Antibody Fv designs against the Clp protease adaptor ClpS

The target was ClpS from a Bacteroidota bacterium, an adaptor that delivers substrates to the ATP-dependent Clp protease. The binder was an antibody Fv. Nothing was measured in a laboratory: every structure and outcome below was predicted by computation.

Target sequence, possibly a single domain: MNEESGKKELSRQEKGNDDRGWSLILHNDDHHTFDFVIGSLMEVLDHSAEQAEQCAFIAHTKGKCLVKKGHRDALLHQQGELARKGLVVSMKS

Starting design: VH: EVQLQQSGAELVRAGSSVKMSCKASGYTITSYGMNWVKQRPGQGLEWIGYINLHRGEIKYNEKFKGKTTLTVDKSSSTAYMQLRSLTSEDSAVYFCARDRGYLPFLGMGYWGQGTTLTVSS VL: DIQMTQTTSSLSASLGDRVTISCRASQDIDGFLNWYQQKPDGTVSLLIYYASLLHSGVPSRFSGSGSGTDYSLTISNLEQEDIATYFCQQSRNYPWTFGGGTKLEIK

The site was helical, comprising the acidic E50 and E53, the polar Q54 and T61, the nonpolar F34, A49, F57 and I58, and the basic K62. Binder residues are labelled VH or VL and numbered sequentially along each chain, while unlabelled residues belong to the target. Each design was built from, and compared with, the best so far, called the reference.

1. The first design combined VH P104T, VL D30N and VL Y50D, and its predicted affinity worsened sharply. In the reference, VL Y50 of CDR-L2 lay against F57 and K62, whereas VH P104 and VL D30 only grazed E53 and I58, respectively. The variant could not be placed reliably on the target. Replacing an aromatic ring with a small charged group beside F57 was a plausible cause, although the changes were not separated.

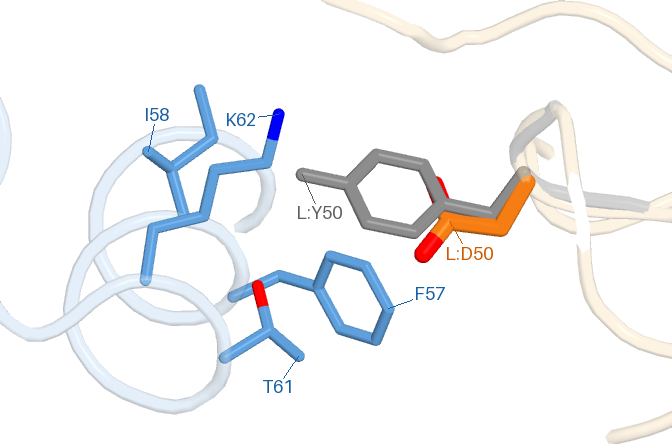
VL Y50D laid onto the earlier pose near F57, I58, T61 and K62, with the old side chain in gray, the new one in orange and target residues in blue. Each close-up shows one of several predicted models, with close polar atoms joined by dashes; some don't hold up in repeat predictions, and the text doesn't count them.

2. In the variant carrying VH G56D, VL F32Y and VL S91G, the modelled hold on the target was far weaker. VL F32 of CDR-L1 had rested against Q54, F57 and I58, the backbone of VL S91 had hydrogen-bonded to Q54, and VH G56 had made no lasting contact. No dependable pose emerged. The added tyrosine hydroxyl may have crowded a close fit, but the other changes could also have contributed.

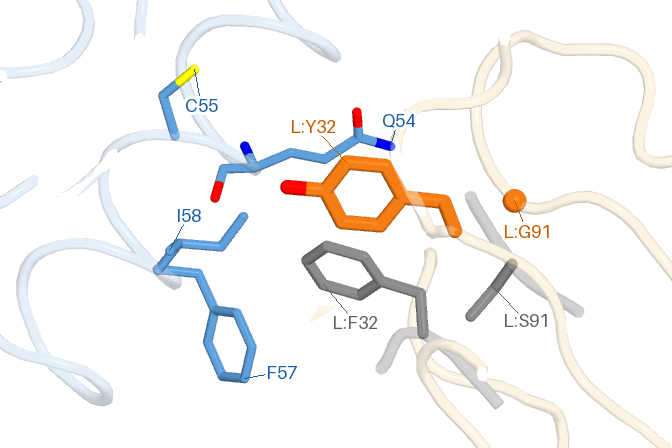
VL F32Y and VL S91G beside Q54, C55, F57 and I58.

3. With VL Y50Q and VL R92L, predicted binding suffered greatly. The position of the Fv became uncertain, so no new contacts could be assigned. Glutamine lacked the flat ring that VL Y50 had presented to F57 and K62. Leucine could not reproduce the side-chain hydrogen bond from VL R92, in CDR-L3, to Q54. Either loss might have mattered.

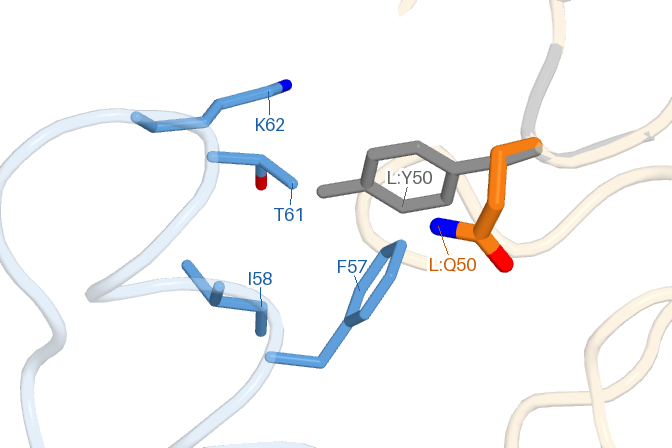
VL Y50Q laid onto the earlier pose near F57, I58, T61 and K62.

4. For VH L106I, VL S91G and VL R92P together, computed affinity fell steeply. VH L106 of CDR-H3 had touched F57, and both VL residues had bonded to Q54 through their backbones. Proline restricts backbone geometry and offers no polar side chain, so it may have disturbed the loop facing Q54. Without a trustworthy model of the complex, this remained conjecture.

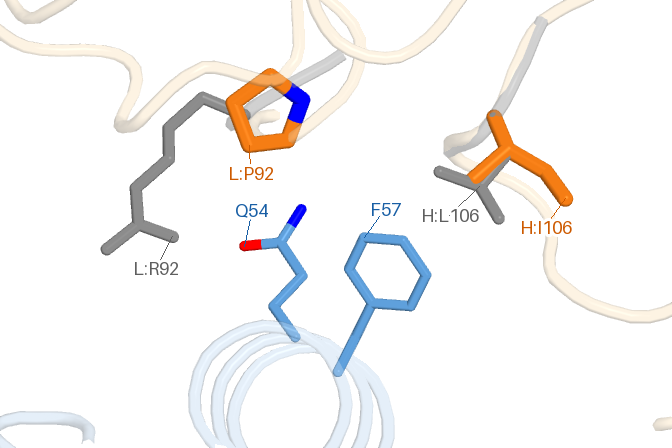
VL R92P and VH L106I laid onto the earlier pose near Q54 and F57.

5. In the VH F105D and VL Y94H variant, the predicted hold was essentially unchanged. VH F105 had lain across E53, Q54 and F57, and VL Y94 against E50, but neither replacement kept a stable contact. The Fv adopted a different pose, so the outcome did not show that these rings were dispensable in the original one. The starting design remained the reference.

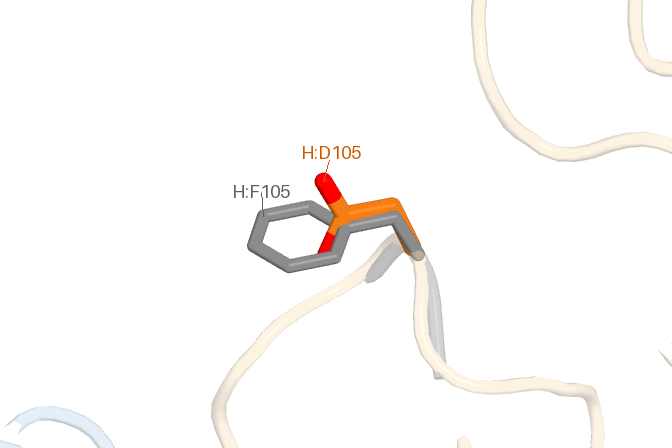
VH F105D, with the old binder laid onto the new pose and no target residue close enough to be drawn.

6. When VH R55Y, VH F105L and VL Y50N were combined, modelled binding suffered severely. These changes removed the positive charge that paired VH R55 with E53, along with two aromatic rings that met F57. No convincing arrangement of the complex was found, and the cost could not be divided among the three.

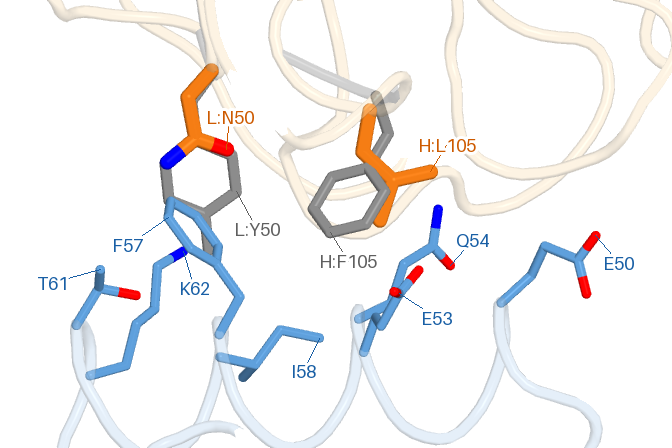
VL Y50N and VH F105L laid onto the earlier pose near E50, E53, Q54, F57, I58, T61 and K62.

7. With VL D30S, VL R92Y and VL Y94L, expected affinity worsened. VL S30 skimmed I58 much as the aspartate had. VL Y92 retained the backbone hydrogen bond to Q54 but lost the side-chain one, and VL L94 no longer engaged E50. Although VH L103 gained contact with F57, this apparently did not offset the losses along CDR-L3.

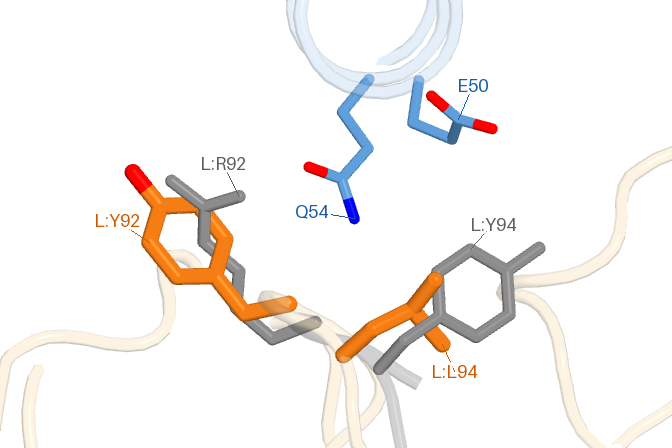
VL R92Y and VL Y94L beside E50 and Q54.

8. In the VH R55E variant, the computed hold was weaker. The arginine of CDR-H2 had formed a salt bridge with E53, whereas the glutamate found no consistent partner. As the only change, it indicated that this acidic part of the helix preferred a positive neighbour to a negative one.

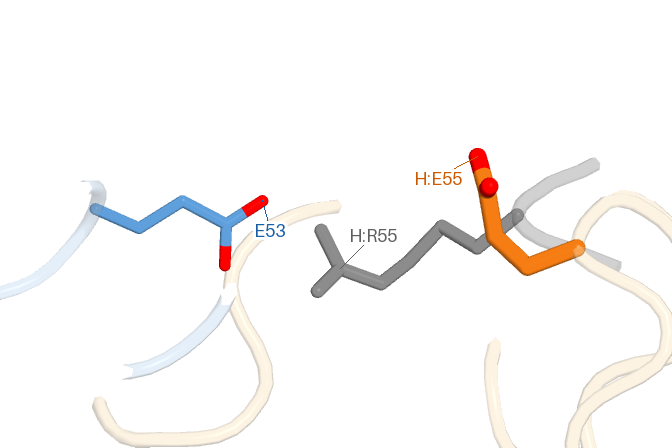
VH R55E beside E53.

9. With VL G31D and VL S91G, predicted binding improved. Glycine had offered the target nothing at VL 31, but aspartate lay against K62 and formed a salt bridge with it. VL G91 preserved the backbone bond to Q54, which required no side chain. Elsewhere, VH R55 gained a salt bridge to E50 and VL D30 settled against I58. The charge pair with K62 was an attractive explanation, though it was not tested alone. Both changes entered the reference.

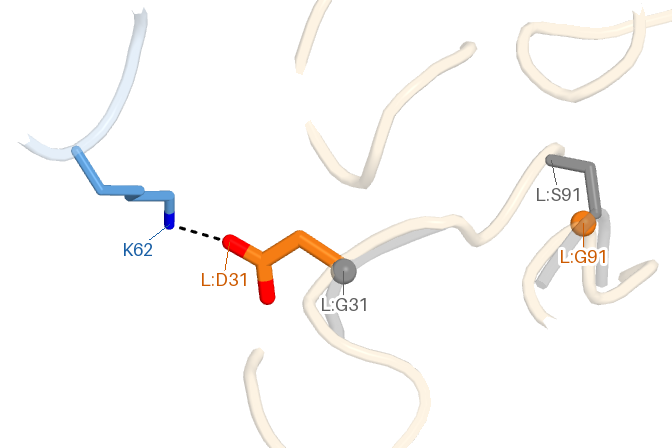
VL S91G and VL G31D, shown with K62.

10. For VL W96R, modelled affinity rose. The CDR-L3 tryptophan had made no persistent contact with the target, whereas the long, positive arginine formed a salt bridge with E50, displacing VH R55 from that role. VL Y94 also gained a hydrogen bond to E50, and VH F105 came into contact with it. The benefit probably came from surrounding this carboxylate with complementary partners. The change was carried forward.

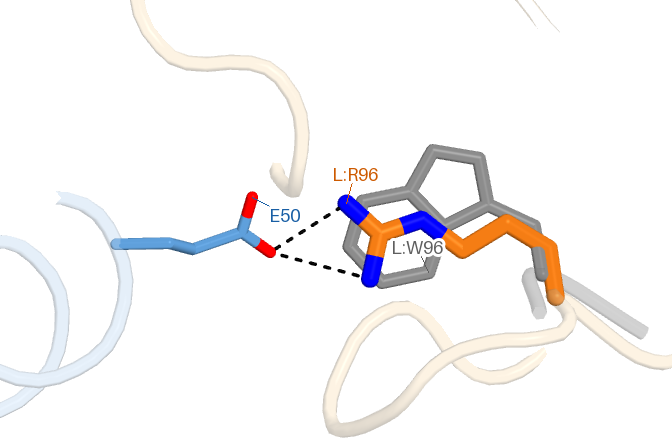
VL W96R beside E50.

11. In the VH P104H variant, the predicted hold was about the same. The CDR-H3 proline had brushed E50 and E53, and histidine brushed only E50. VH F105 lost its contact with E50, but the like-charged VH E57 also ceased to lie close to that residue, so the effects may have cancelled. The reference kept proline.

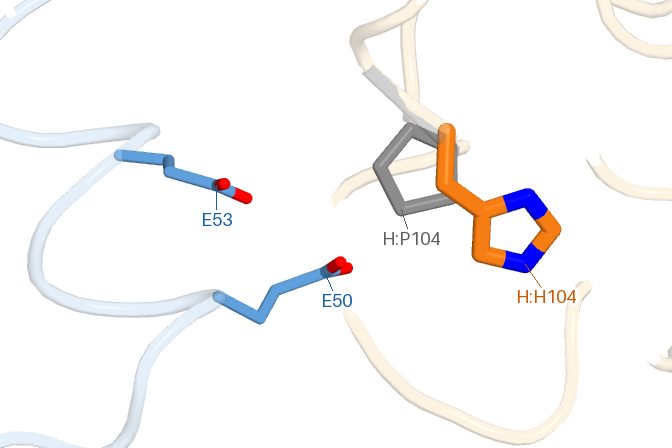
VH P104H beside E50 and E53.

12. With VL F32W alone, computed binding suffered heavily. Phenylalanine had fitted against Q54, F57 and I58, but with tryptophan the Fv had no well-defined placement. Together with design 2, which included tyrosine here, this suggested a space with little room for a larger or more polar ring.

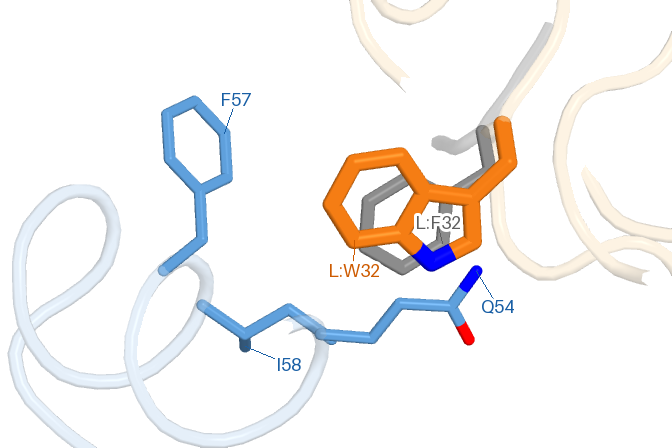
VL F32W beside Q54, F57 and I58.

13. For VH G56N, VL D30L and VL R92H, expected affinity improved. VL L30 touched I58 as aspartate had, but now offered a nonpolar partner to a nonpolar residue. VL H92 preserved both the backbone and side-chain hydrogen bonds to Q54. VH N56, like the glycine, stayed clear of the target, and VL G91 lost its backbone bond to Q54. A better match to I58 may have helped, but no change was isolated. This design became the reference.

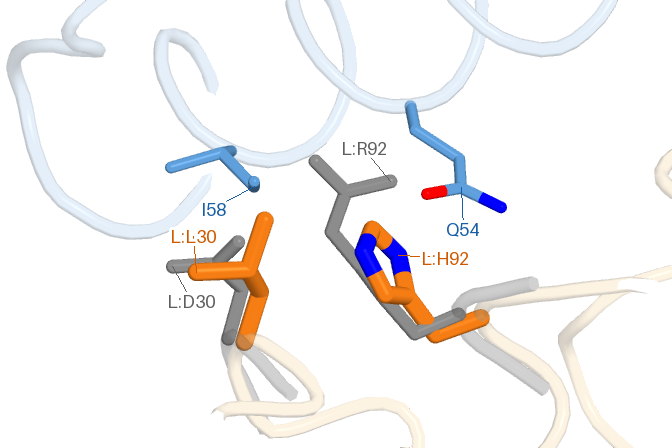
VL R92H and VL D30L beside Q54 and I58.

14. In the VH L106I variant, the modelled hold was weaker. Both isomers touched F57, so the contacts did not explain the difference. Isoleucine branches closer to the backbone and may have fitted the loop or the ring less well. Leucine was retained.

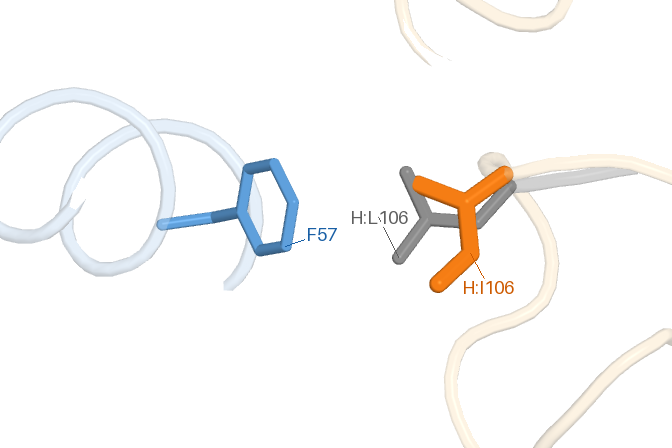
VH L106I beside F57.

15. With VH Y102Q and VH F105Y, predicted binding suffered greatly. Neither residue at VH 102 engaged the target. VH Y105 still met E50, E53 and Q54 and added a hydrogen bond to E53, but it lost the phenylalanine's contact with F57. VL Y50 also lost the contact and hydrogen bond it had by then formed with T61, and VL Y94 lost its bond to E50. The new hydroxyl may have drawn the ring out of position, although an indirect effect of VH Y102Q could not be excluded.

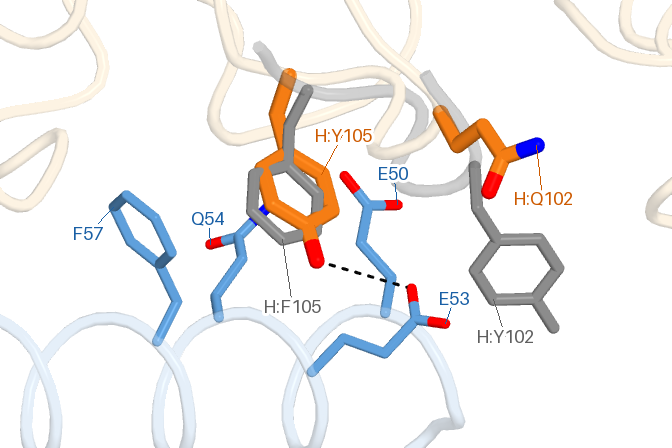
VH F105Y and VH Y102Q, shown with E50, E53, Q54 and F57.

The best design overall was design 13, which carried VH G56N with VL D30L, G31D, S91G, R92H and W96R. Its interface was modelled with confidence, and it was predicted to bind far better than the starting design.

Final design: VH: EVQLQQSGAELVRAGSSVKMSCKASGYTITSYGMNWVKQRPGQGLEWIGYINLHRNEIKYNEKFKGKTTLTVDKSSSTAYMQLRSLTSEDSAVYFCARDRGYLPFLGMGYWGQGTTLTVSS VL: DIQMTQTTSSLSASLGDRVTISCRASQDILDFLNWYQQKPDGTVSLLIYYASLLHSGVPSRFSGSGSGTDYSLTISNLEQEDIATYFCQQGHNYPRTFGGGTKLEIK

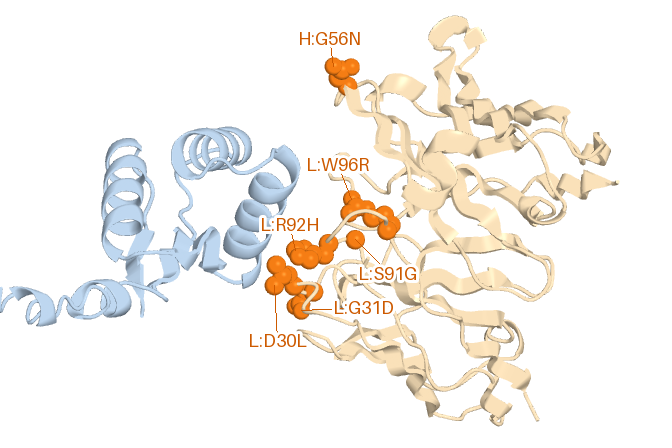
The whole final complex, with the target in pale blue, the binder in pale orange and side chains that differ from the start as orange spheres.

The predictions favored a nonpolar centre bordered by matched charges. F57 was enclosed by VH L103, F105 and L106 and by VL F32 and Y50, with VH L103 also reaching F34 and VL L30 joining VL F32 against I58. At the acidic end, the preferred partners were arginines, VH R55 for E53 and VL R96 for E50, supported by the hydrogen bond from VL Y94. At the other end, VL D31 paired with K62 and VL Y50 bonded to T61. Q54 was best served by a residue at VL 92 that could hydrogen-bond through its side chain as well as its backbone, such as arginine or histidine.

The predictions argued against an acid at VH 55, a bulkier ring at VL 32 and isoleucine at VH 106. Less directly, since these changes came with others, they also disfavored small polar replacements for VL Y50, tyrosine at VH 105, and side chains at VL 92 and 94 that abandoned Q54 and E50.